Client: What is the target, and where does the binder sit?

Consultant: It is an abasic site processing protein from Microbacterium, possibly a single domain. The site combines hydrophobic strands with neighboring helices and loops. The structures and outcomes here are all predictions, with no binding measurements behind them.

Client: The target sequence is: MSARPLPAMADKTTWRKPLQSHRAIVLARGFFEWTGERGSKTPWFMSHPDGNPMGFAGLYSWWPDPSRDKDDPERWTLTATIVTSDAVRTLAGIHDRNPVILPEHMWLQWIDPSVLGDQALVDEAVHAGVAEAEQLRIDQVRTFGTKDDGPQLLQPVSG

The starting minibinder, our first template, is: ESRGIRIYTDAEELVRYFKENYPDEEFHVYKIRSEGSDIVFLFPSASSEVREEFKKGLKELNDKNIHIYPNFKPKKK

Predicted complex (target, then binder):
């Protein structure tokens, strides 16, 4: 376990309260997933074919590290998660789950503080994300380390 | 099992996109030095207490302690 264990933030009950009013869009160019066996994994990059930003349905919460003094300003940790669903048909060969990718016209609704989030909102987001996920461009990319960054990570392999 | 999603973000590109398309909304960039990519969030600018809590936390966090936890699974039978 890491030096900052946040186990209560990983289950459905932990995120029920943030779902009500602590929603955000996590933005990206795209995301990676891996296929294959341990020690021989193949990375894939999923992105919009038109290059537009990808917005994941996210939840957030501030978590006070109990190992720090109550007056320690560094005790607060921003925690977040991305809503996932069973993988759509086009991605099921890569991973059994995919992130819920919201169409852009739903981004402001997802984060709207006047909307009390509930299971119906999540169900609507999951449903809308099916078409988004099915349209993704999927590229095999070269292997990279966890600390690597930069646009070269996105280059499809010649293969 | 504990799995995160590895994303790729170009923060300058996204900032330009949001200034043009969402000029009234706030967004925040967090750089994760050991993770290799920025994380950009879009938050509602109208949420008074959430916005103020974030501004206070950002001032004190200074590029640290962002965790993208394993998937929220909303599935029902």
């Amino acid at each position: 376990m890491s030096a900052r264990p946040l186990p209560a933030m990983a289950d459905k009950t932990t995120w029920r309260k943030p779902l009500q009013s602590h929603r955000a869009i996590v933005l990206a160019r795209g995301f990676f997933e891996w296929t294959g066996e341990r020690g021989s994994k193949t990375p894939w990059f999923m992105s919009h074919p038109d290059g537009n930003p990808m917005g994941f349905a996210g939840l957030y919460s501030w978590w006070p590290d109990p190992s720090r003094d109550k007056d320690d300003p560094e005790r607060w940790t921003l925690t977040a998660t991305i809503v996932t669903s069973d993988a759509v048909r086009t991605l099921a060969g890569i991973h059994d789950r995919n992130p819920v990718i919201l169409p852009e016209h739903m981004w402001l609704q997802w984060i709207d503080p006047s909307v009390l989030g509930d299971q119906a909102l999540v169900d609507e987001a999951v449903h809308a994300g099916v078409a988004e996920a099915e349209q993704l461009r999927i590229d095999q990319v070269r292997t990279f380390g966890t600390k690597d960054d930069g646009p070269q990570l996105l280059q499809p392999v010649s293969g | 099992e504990s799995r995160g999603i590895r994303i790729y973000t170009d923060a300058e590109e996204l900032v330009r996109y949001f200034k043009e398309n969402y000029p009234d909304e706030e967004f925040h960039v967090y750089k994760i030095r050991s993770e290799g990519s920025d994380i950009v969030f879009l938050f509602p600018s109208a949420s008074s207490e959430v916005r103020e809590e974030f501004k206070k936390g950002l001032k004190e966090l200074n590029d640290k302690n962002i965790h993208i936890y394993p998937n929220f699974k909303p599935k029902k039978k």

What does S47V/E60Q do?

Consultant: Predicted binding is about the same. The binder shifts, and its Q60 meets target P73 where glutamate had no steady partner, but its V50 leaves target Y60. The loop valine only grazes target P113, as serine does. The template stays.

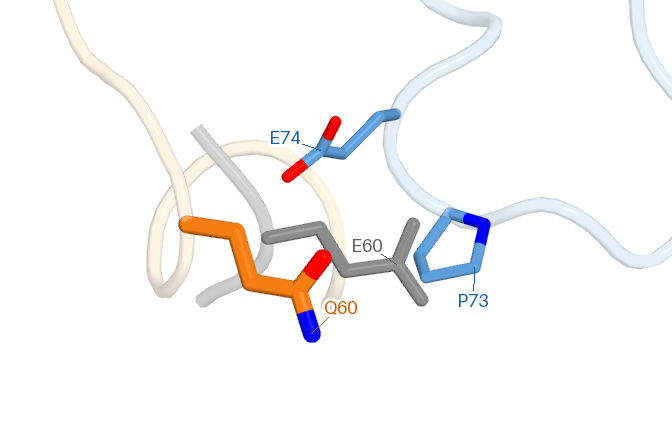
E60Q near target P73 and E74, with the old side chain gray, the new one orange and target residues blue. Throughout, dashed lines are the polar contacts of just the one model drawn; some don't hold up in repeat predictions, and the text doesn't count them.

Client: And E60D/F72E?

Consultant: The computed effect is neutral, so neither edit is kept. Neither position holds a steady target contact before or after, which may be why the pair is tolerated despite a shift in the binder's placement.

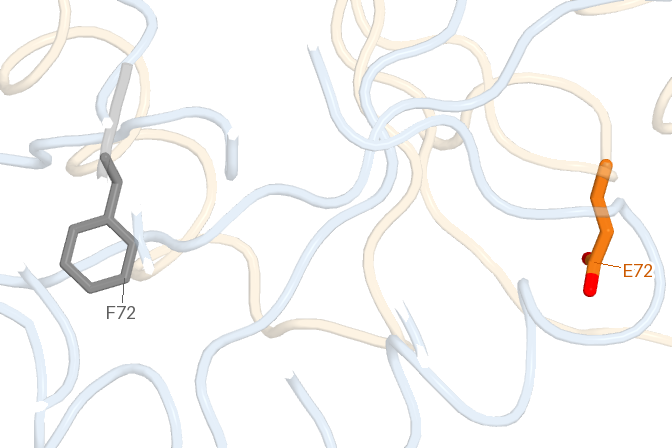
F72E, with the old binder overlaid on the new pose and no target residue close enough to draw.

Client: What about I7L?

Consultant: It is predicted to bind about as tightly, and the template stands. In the binder's first strand, leucine lies against target A28 and F56 just as isoleucine does. This hydrophobic patch seems to accept either shape.

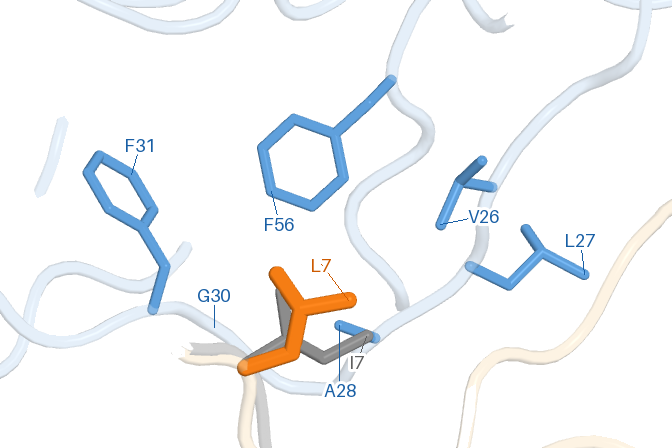
I7L among target V26, L27, A28, G30, F31 and F56.

Client: Does R3I matter?

Consultant: Predicted binding is essentially unchanged, so R3 stays. This binder loop arginine only brushes target H95, and isoleucine finds no lasting partner, suggesting a peripheral position.

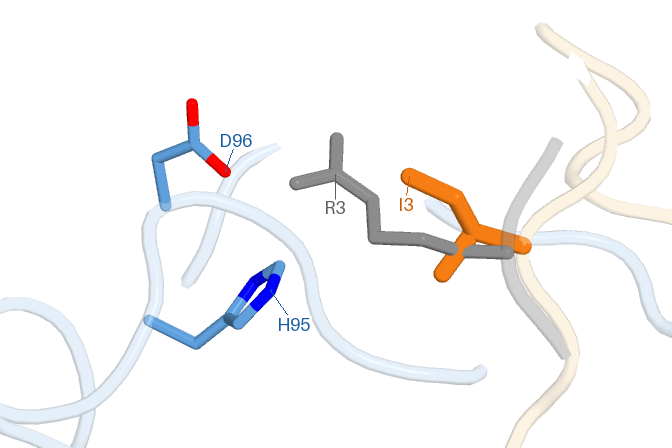
R3I beside target H95 and D96.

Client: How does R6N/E60R fare?

Consultant: It is predicted to bind more tightly and becomes the template. Binder N6 keeps arginine's backbone pairing with target F32 and its packing on F32 and W34, but loses the hydrogen bonds to the T146 and D148 backbone. Binder R60 lightly touches target W62 and W76, where glutamate had no steady contact. As the binder resettles, its D10 forms a salt bridge with target R29, and its Y8 hydrogen-bonds to the target G150 backbone. Neither edit can be credited alone.

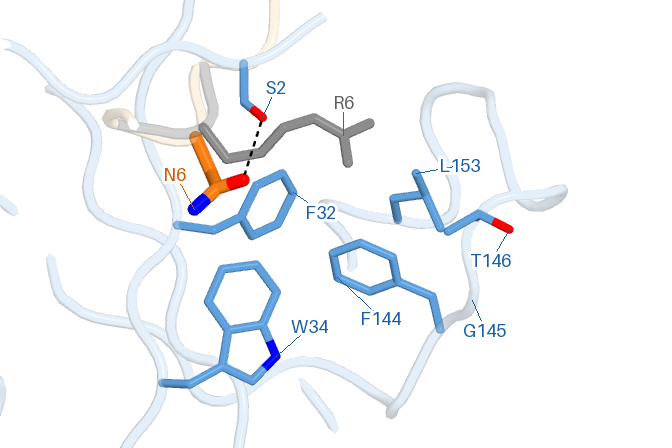
R6N with target residues including F32, W34, F144 and T146.

Client: What happens with E53R?

Consultant: This design is computed to be unfavorable and is set aside. In the binder's second helix, E53 hydrogen-bonds to target H22, whereas arginine finds no steady partner. The binder moves, and its D10 parts from target R29. Giving up a contact with no replacement at that position may explain the cost.

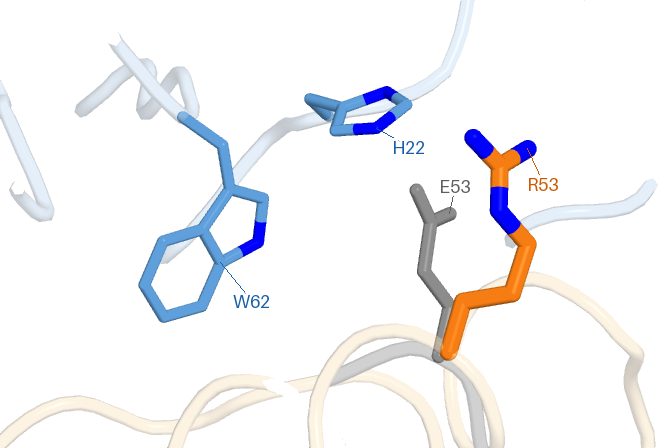
E53R near target H22 and W62.

Client: And F18V/R60Y?

Consultant: The pair is computed to be favorable, giving a new template. Binder V18 grazes target L27, where phenylalanine has no steady contact in the outgoing template. Binder Y60 trades arginine's glancing tryptophan contacts for packing on target P73, and binder E53 now rests on target W62. Aromatic rings suit proline, but Q60 also reaches P73 without a gain, so that contact is an incomplete explanation.

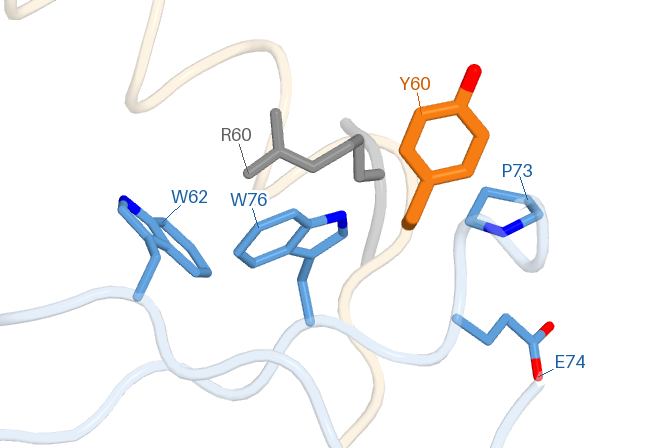
R60Y with target W62, P73, E74 and W76.

Client: What about I66L/H67T?

Consultant: The computed outcome is level, and the template is retained. Binder L66 settles on target L78, which isoleucine only skims. Binder T67 packs on target T77 but lacks histidine's backbone pairing with L78 and A80. In the shifted arrangement, new packing may offset lost hydrogen bonds.

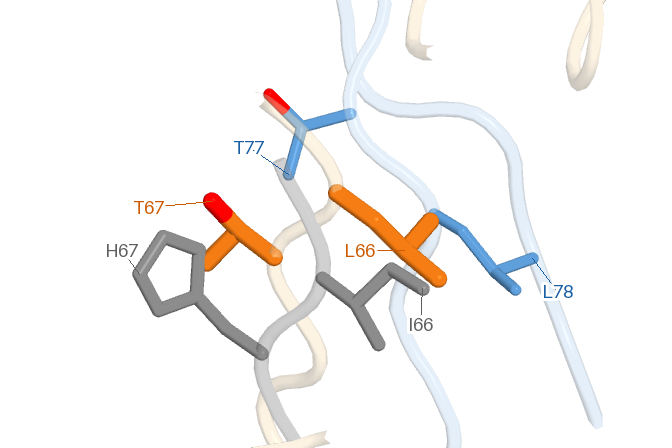
I66L/H67T beside target T77 and L78, with the old binder overlaid on the new pose.

Client: What does L61A do?

Consultant: It makes no real difference to predicted binding and is not adopted. Binder L61 rests on target W62, while the shorter alanine has no steady contact. That packing appears dispensable here.

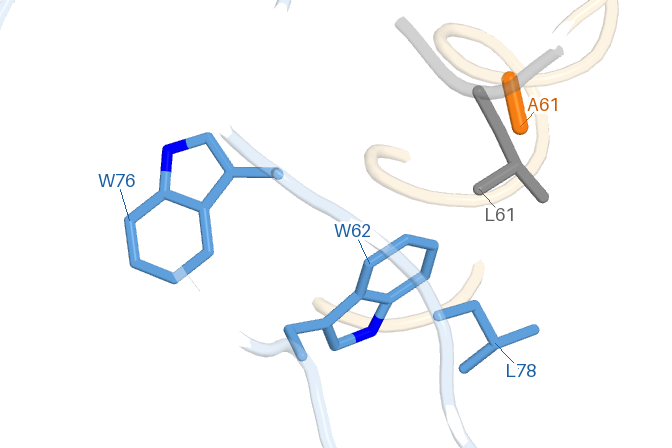
L61A near target W62, W76 and L78.

Client: And F27L/L61S?

Consultant: This design is predicted to bind more weakly, so the template stays. Binder F27, in the second strand, spans target W107, L108 and I111, whereas leucine reaches only L108. Binder S61 exchanges packing on target W62 for faint contacts around it, and the binder shifts. Since L61A is tolerated, the lost aromatic coverage is the likelier cause, though serine's polarity could contribute.

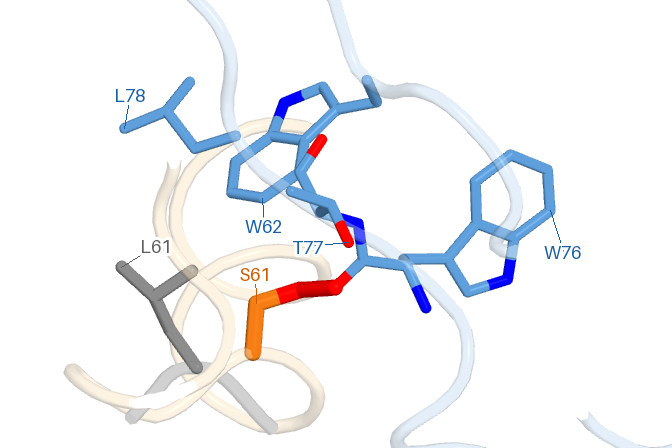
L61S with target W62, W76, T77 and L78.

Client: How about L42D/F72S?

Consultant: It is predicted to bind far more weakly and is dropped. Binder L42, in the third strand, pairs its backbone with target I25 and packs on I25, L27 and W107. In this template, binder F72 packs on target W15, L59 and V83. Neither replacement holds a steady contact, and the binder moves. A charged aspartate suits a hydrophobic patch poorly, and serine cannot fill a ring's space, so either could be responsible. The earlier tolerance of F72E comes from a template where F72 is not engaged.

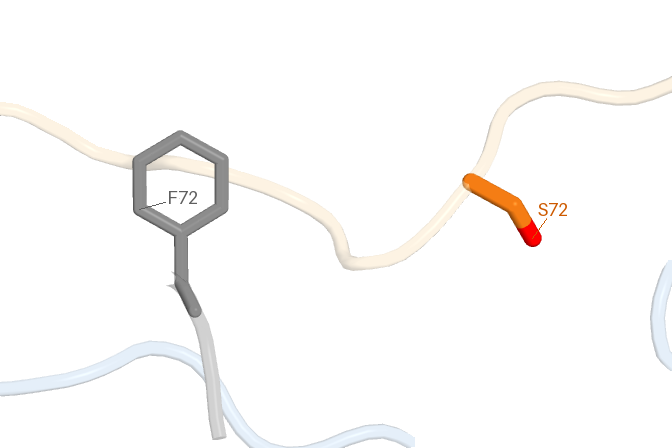
F72S, with the old binder overlaid on the new pose and no target residue within drawing range.

Client: What comes of E13Q/P70L?

Consultant: Predicted binding holds steady, as does the template. Position 13, in the binder's first helix, just reaches target R29 with or without its charge. Binder P70 skims target I82 and leucine has no steady partner, so little seems to be at stake.

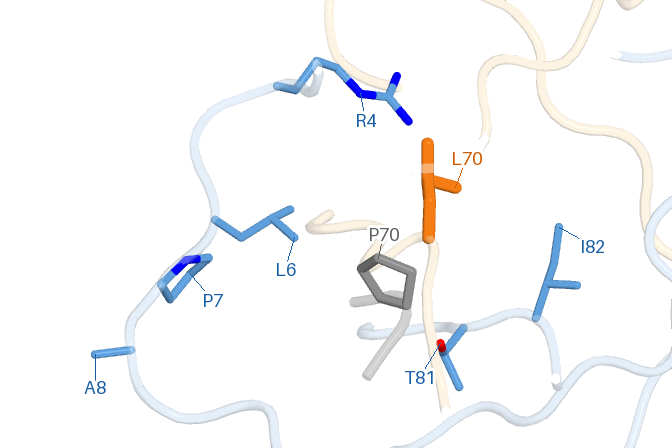
P70L with target residues including P7, T81 and I82.

Client: And I5A/N6Q?

Consultant: They are computed to be neutral and are not carried forward. Binder position 5 switches from target I82 to F31. Binder Q6 keeps the backbone pairing with target F32 and the packing on W34, though not the packing on F32. The salt bridge from binder D10 to target R29 disappears, suggesting it is not essential.

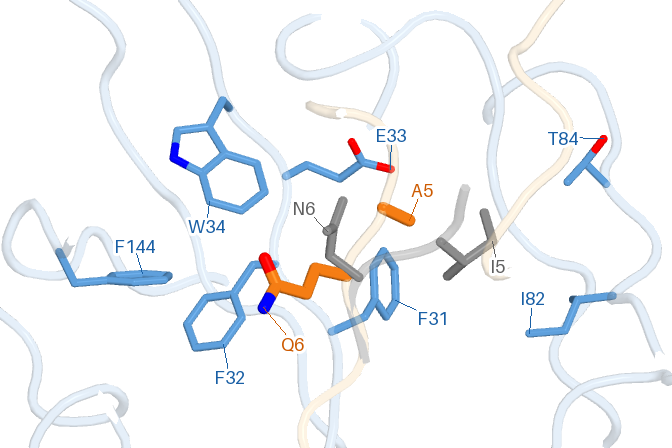
I5A/N6Q near target residues including F31, F32, W34 and I82.

Client: What about L58F/K77R?

Consultant: The design is predicted to bind much as the template does, and does not replace it. Both edits lie in binder loops. Phenylalanine, like leucine, only brushes target W62. Binder R77 approaches target D149, where lysine has no steady contact, but only marginally despite the complementary charges.

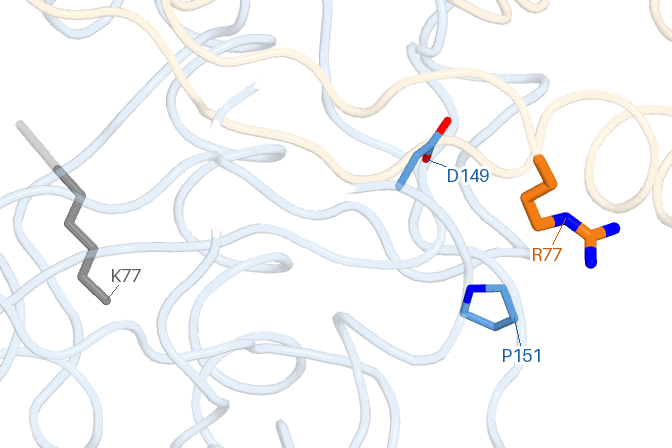
K77R near target D149 and P151, with the old binder overlaid on the new pose.

Client: What does E53R do on the current template?

Consultant: Here it is predicted to bind more tightly, and it becomes the template. Binder R53 gives up glutamate's hydrogen bond to target H22, but packs on W76 as well as W62. Arginine's long, flat-ended cation suits tryptophan rings. The binder shifts, bringing its I39 onto target V26 and its F41 onto target L78, while its D10 loses the salt bridge. The earlier E53R design lacks F18V/R60Y. Its R60, near the same tryptophans, may crowd or repel another arginine, though that is an inference.

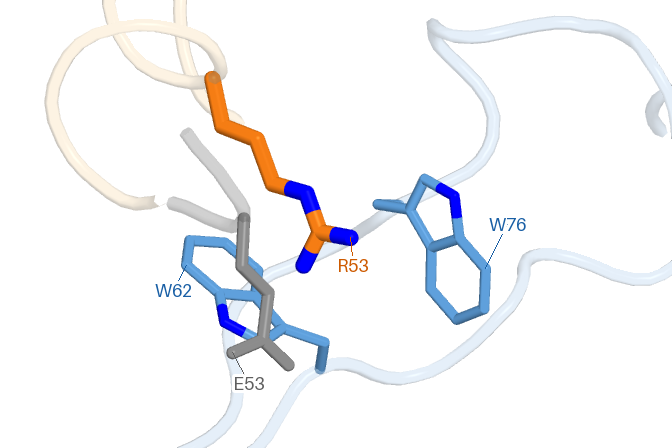
E53R with target W62 and W76, with the old binder overlaid on the new pose.

Client: And F41R/R53H?

Consultant: This pair is computed to be strongly unfavorable and is discarded. Binder F41 covers target V26, L78 and A80, while arginine leaves that patch to pack and pair its backbone with target L27. Binder H53 keeps target W62 but not W76. The binder shifts, and its E49 loses hydrogen bonds to target H22 and W62. A charge replacing a hydrophobic ring and a shorter reach at 53 are both plausible causes.

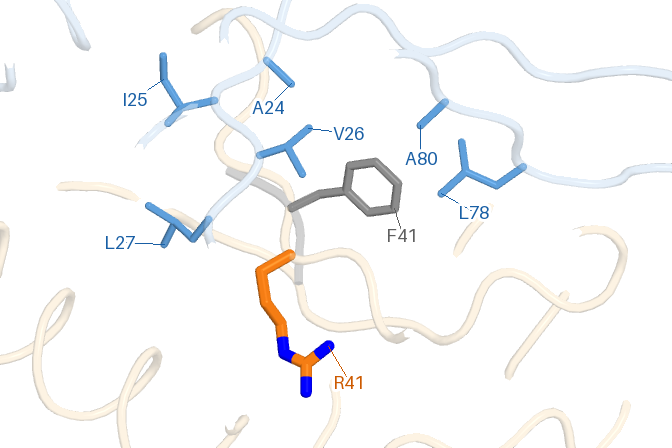
F41R among target A24, I25, V26, L27, L78 and A80.

Client: Which design is best overall?

Consultant: The one carrying R6N/F18V/E53R/E60Y relative to the start. It is predicted to bind far more tightly than the starting binder, with a confidently modelled interface.

Its sequence is: ESRGINIYTDAEELVRYVKENYPDEEFHVYKIRSEGSDIVFLFPSASSEVRERFKKGLKYLNDKNIHIYPNFKPKKK

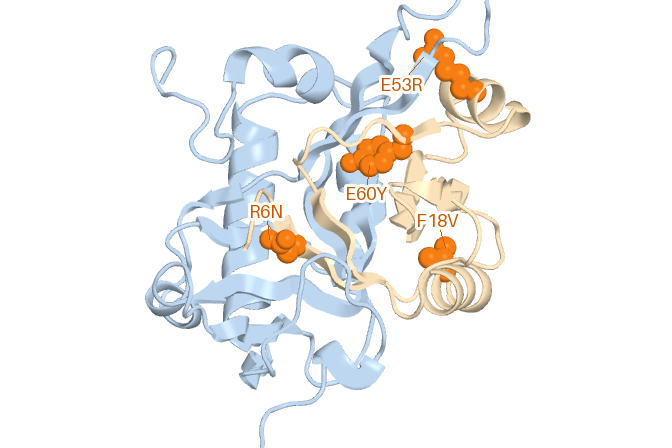
The final complex, with the target pale blue, the binder pale orange and side chains that differ from the start as orange spheres.

Client: So what does this target want from a binder?

Consultant: The predictions favor strand pairing backed by hydrophobic packing. Binder N6 and Y8 pair with target F32, R29 and G30, binder V40 and L42 with target L27 and I25, and binder K59 and L61 with target L78. Binder position 7 takes isoleucine or leucine against target A28 and F56, while binder Y17 and Y22 hydrogen-bond to target E104.

They also favor an aromatic at binder 27 over target W107, L108 and I111, and hydrophobic side chains at binder 41 and 42. Arginine at binder 53 suits target W62 and W76 when V18 and Y60 accompany it; in the final model, that tyrosine lies on target L78, T79 and A80.

They argue against charges at binder 41 or 42 and against shrinking F27, R53 or an engaged F72, although each warning comes from paired edits. Changes at peripheral binder positions such as 3, 13 and 47 bring no predicted gain.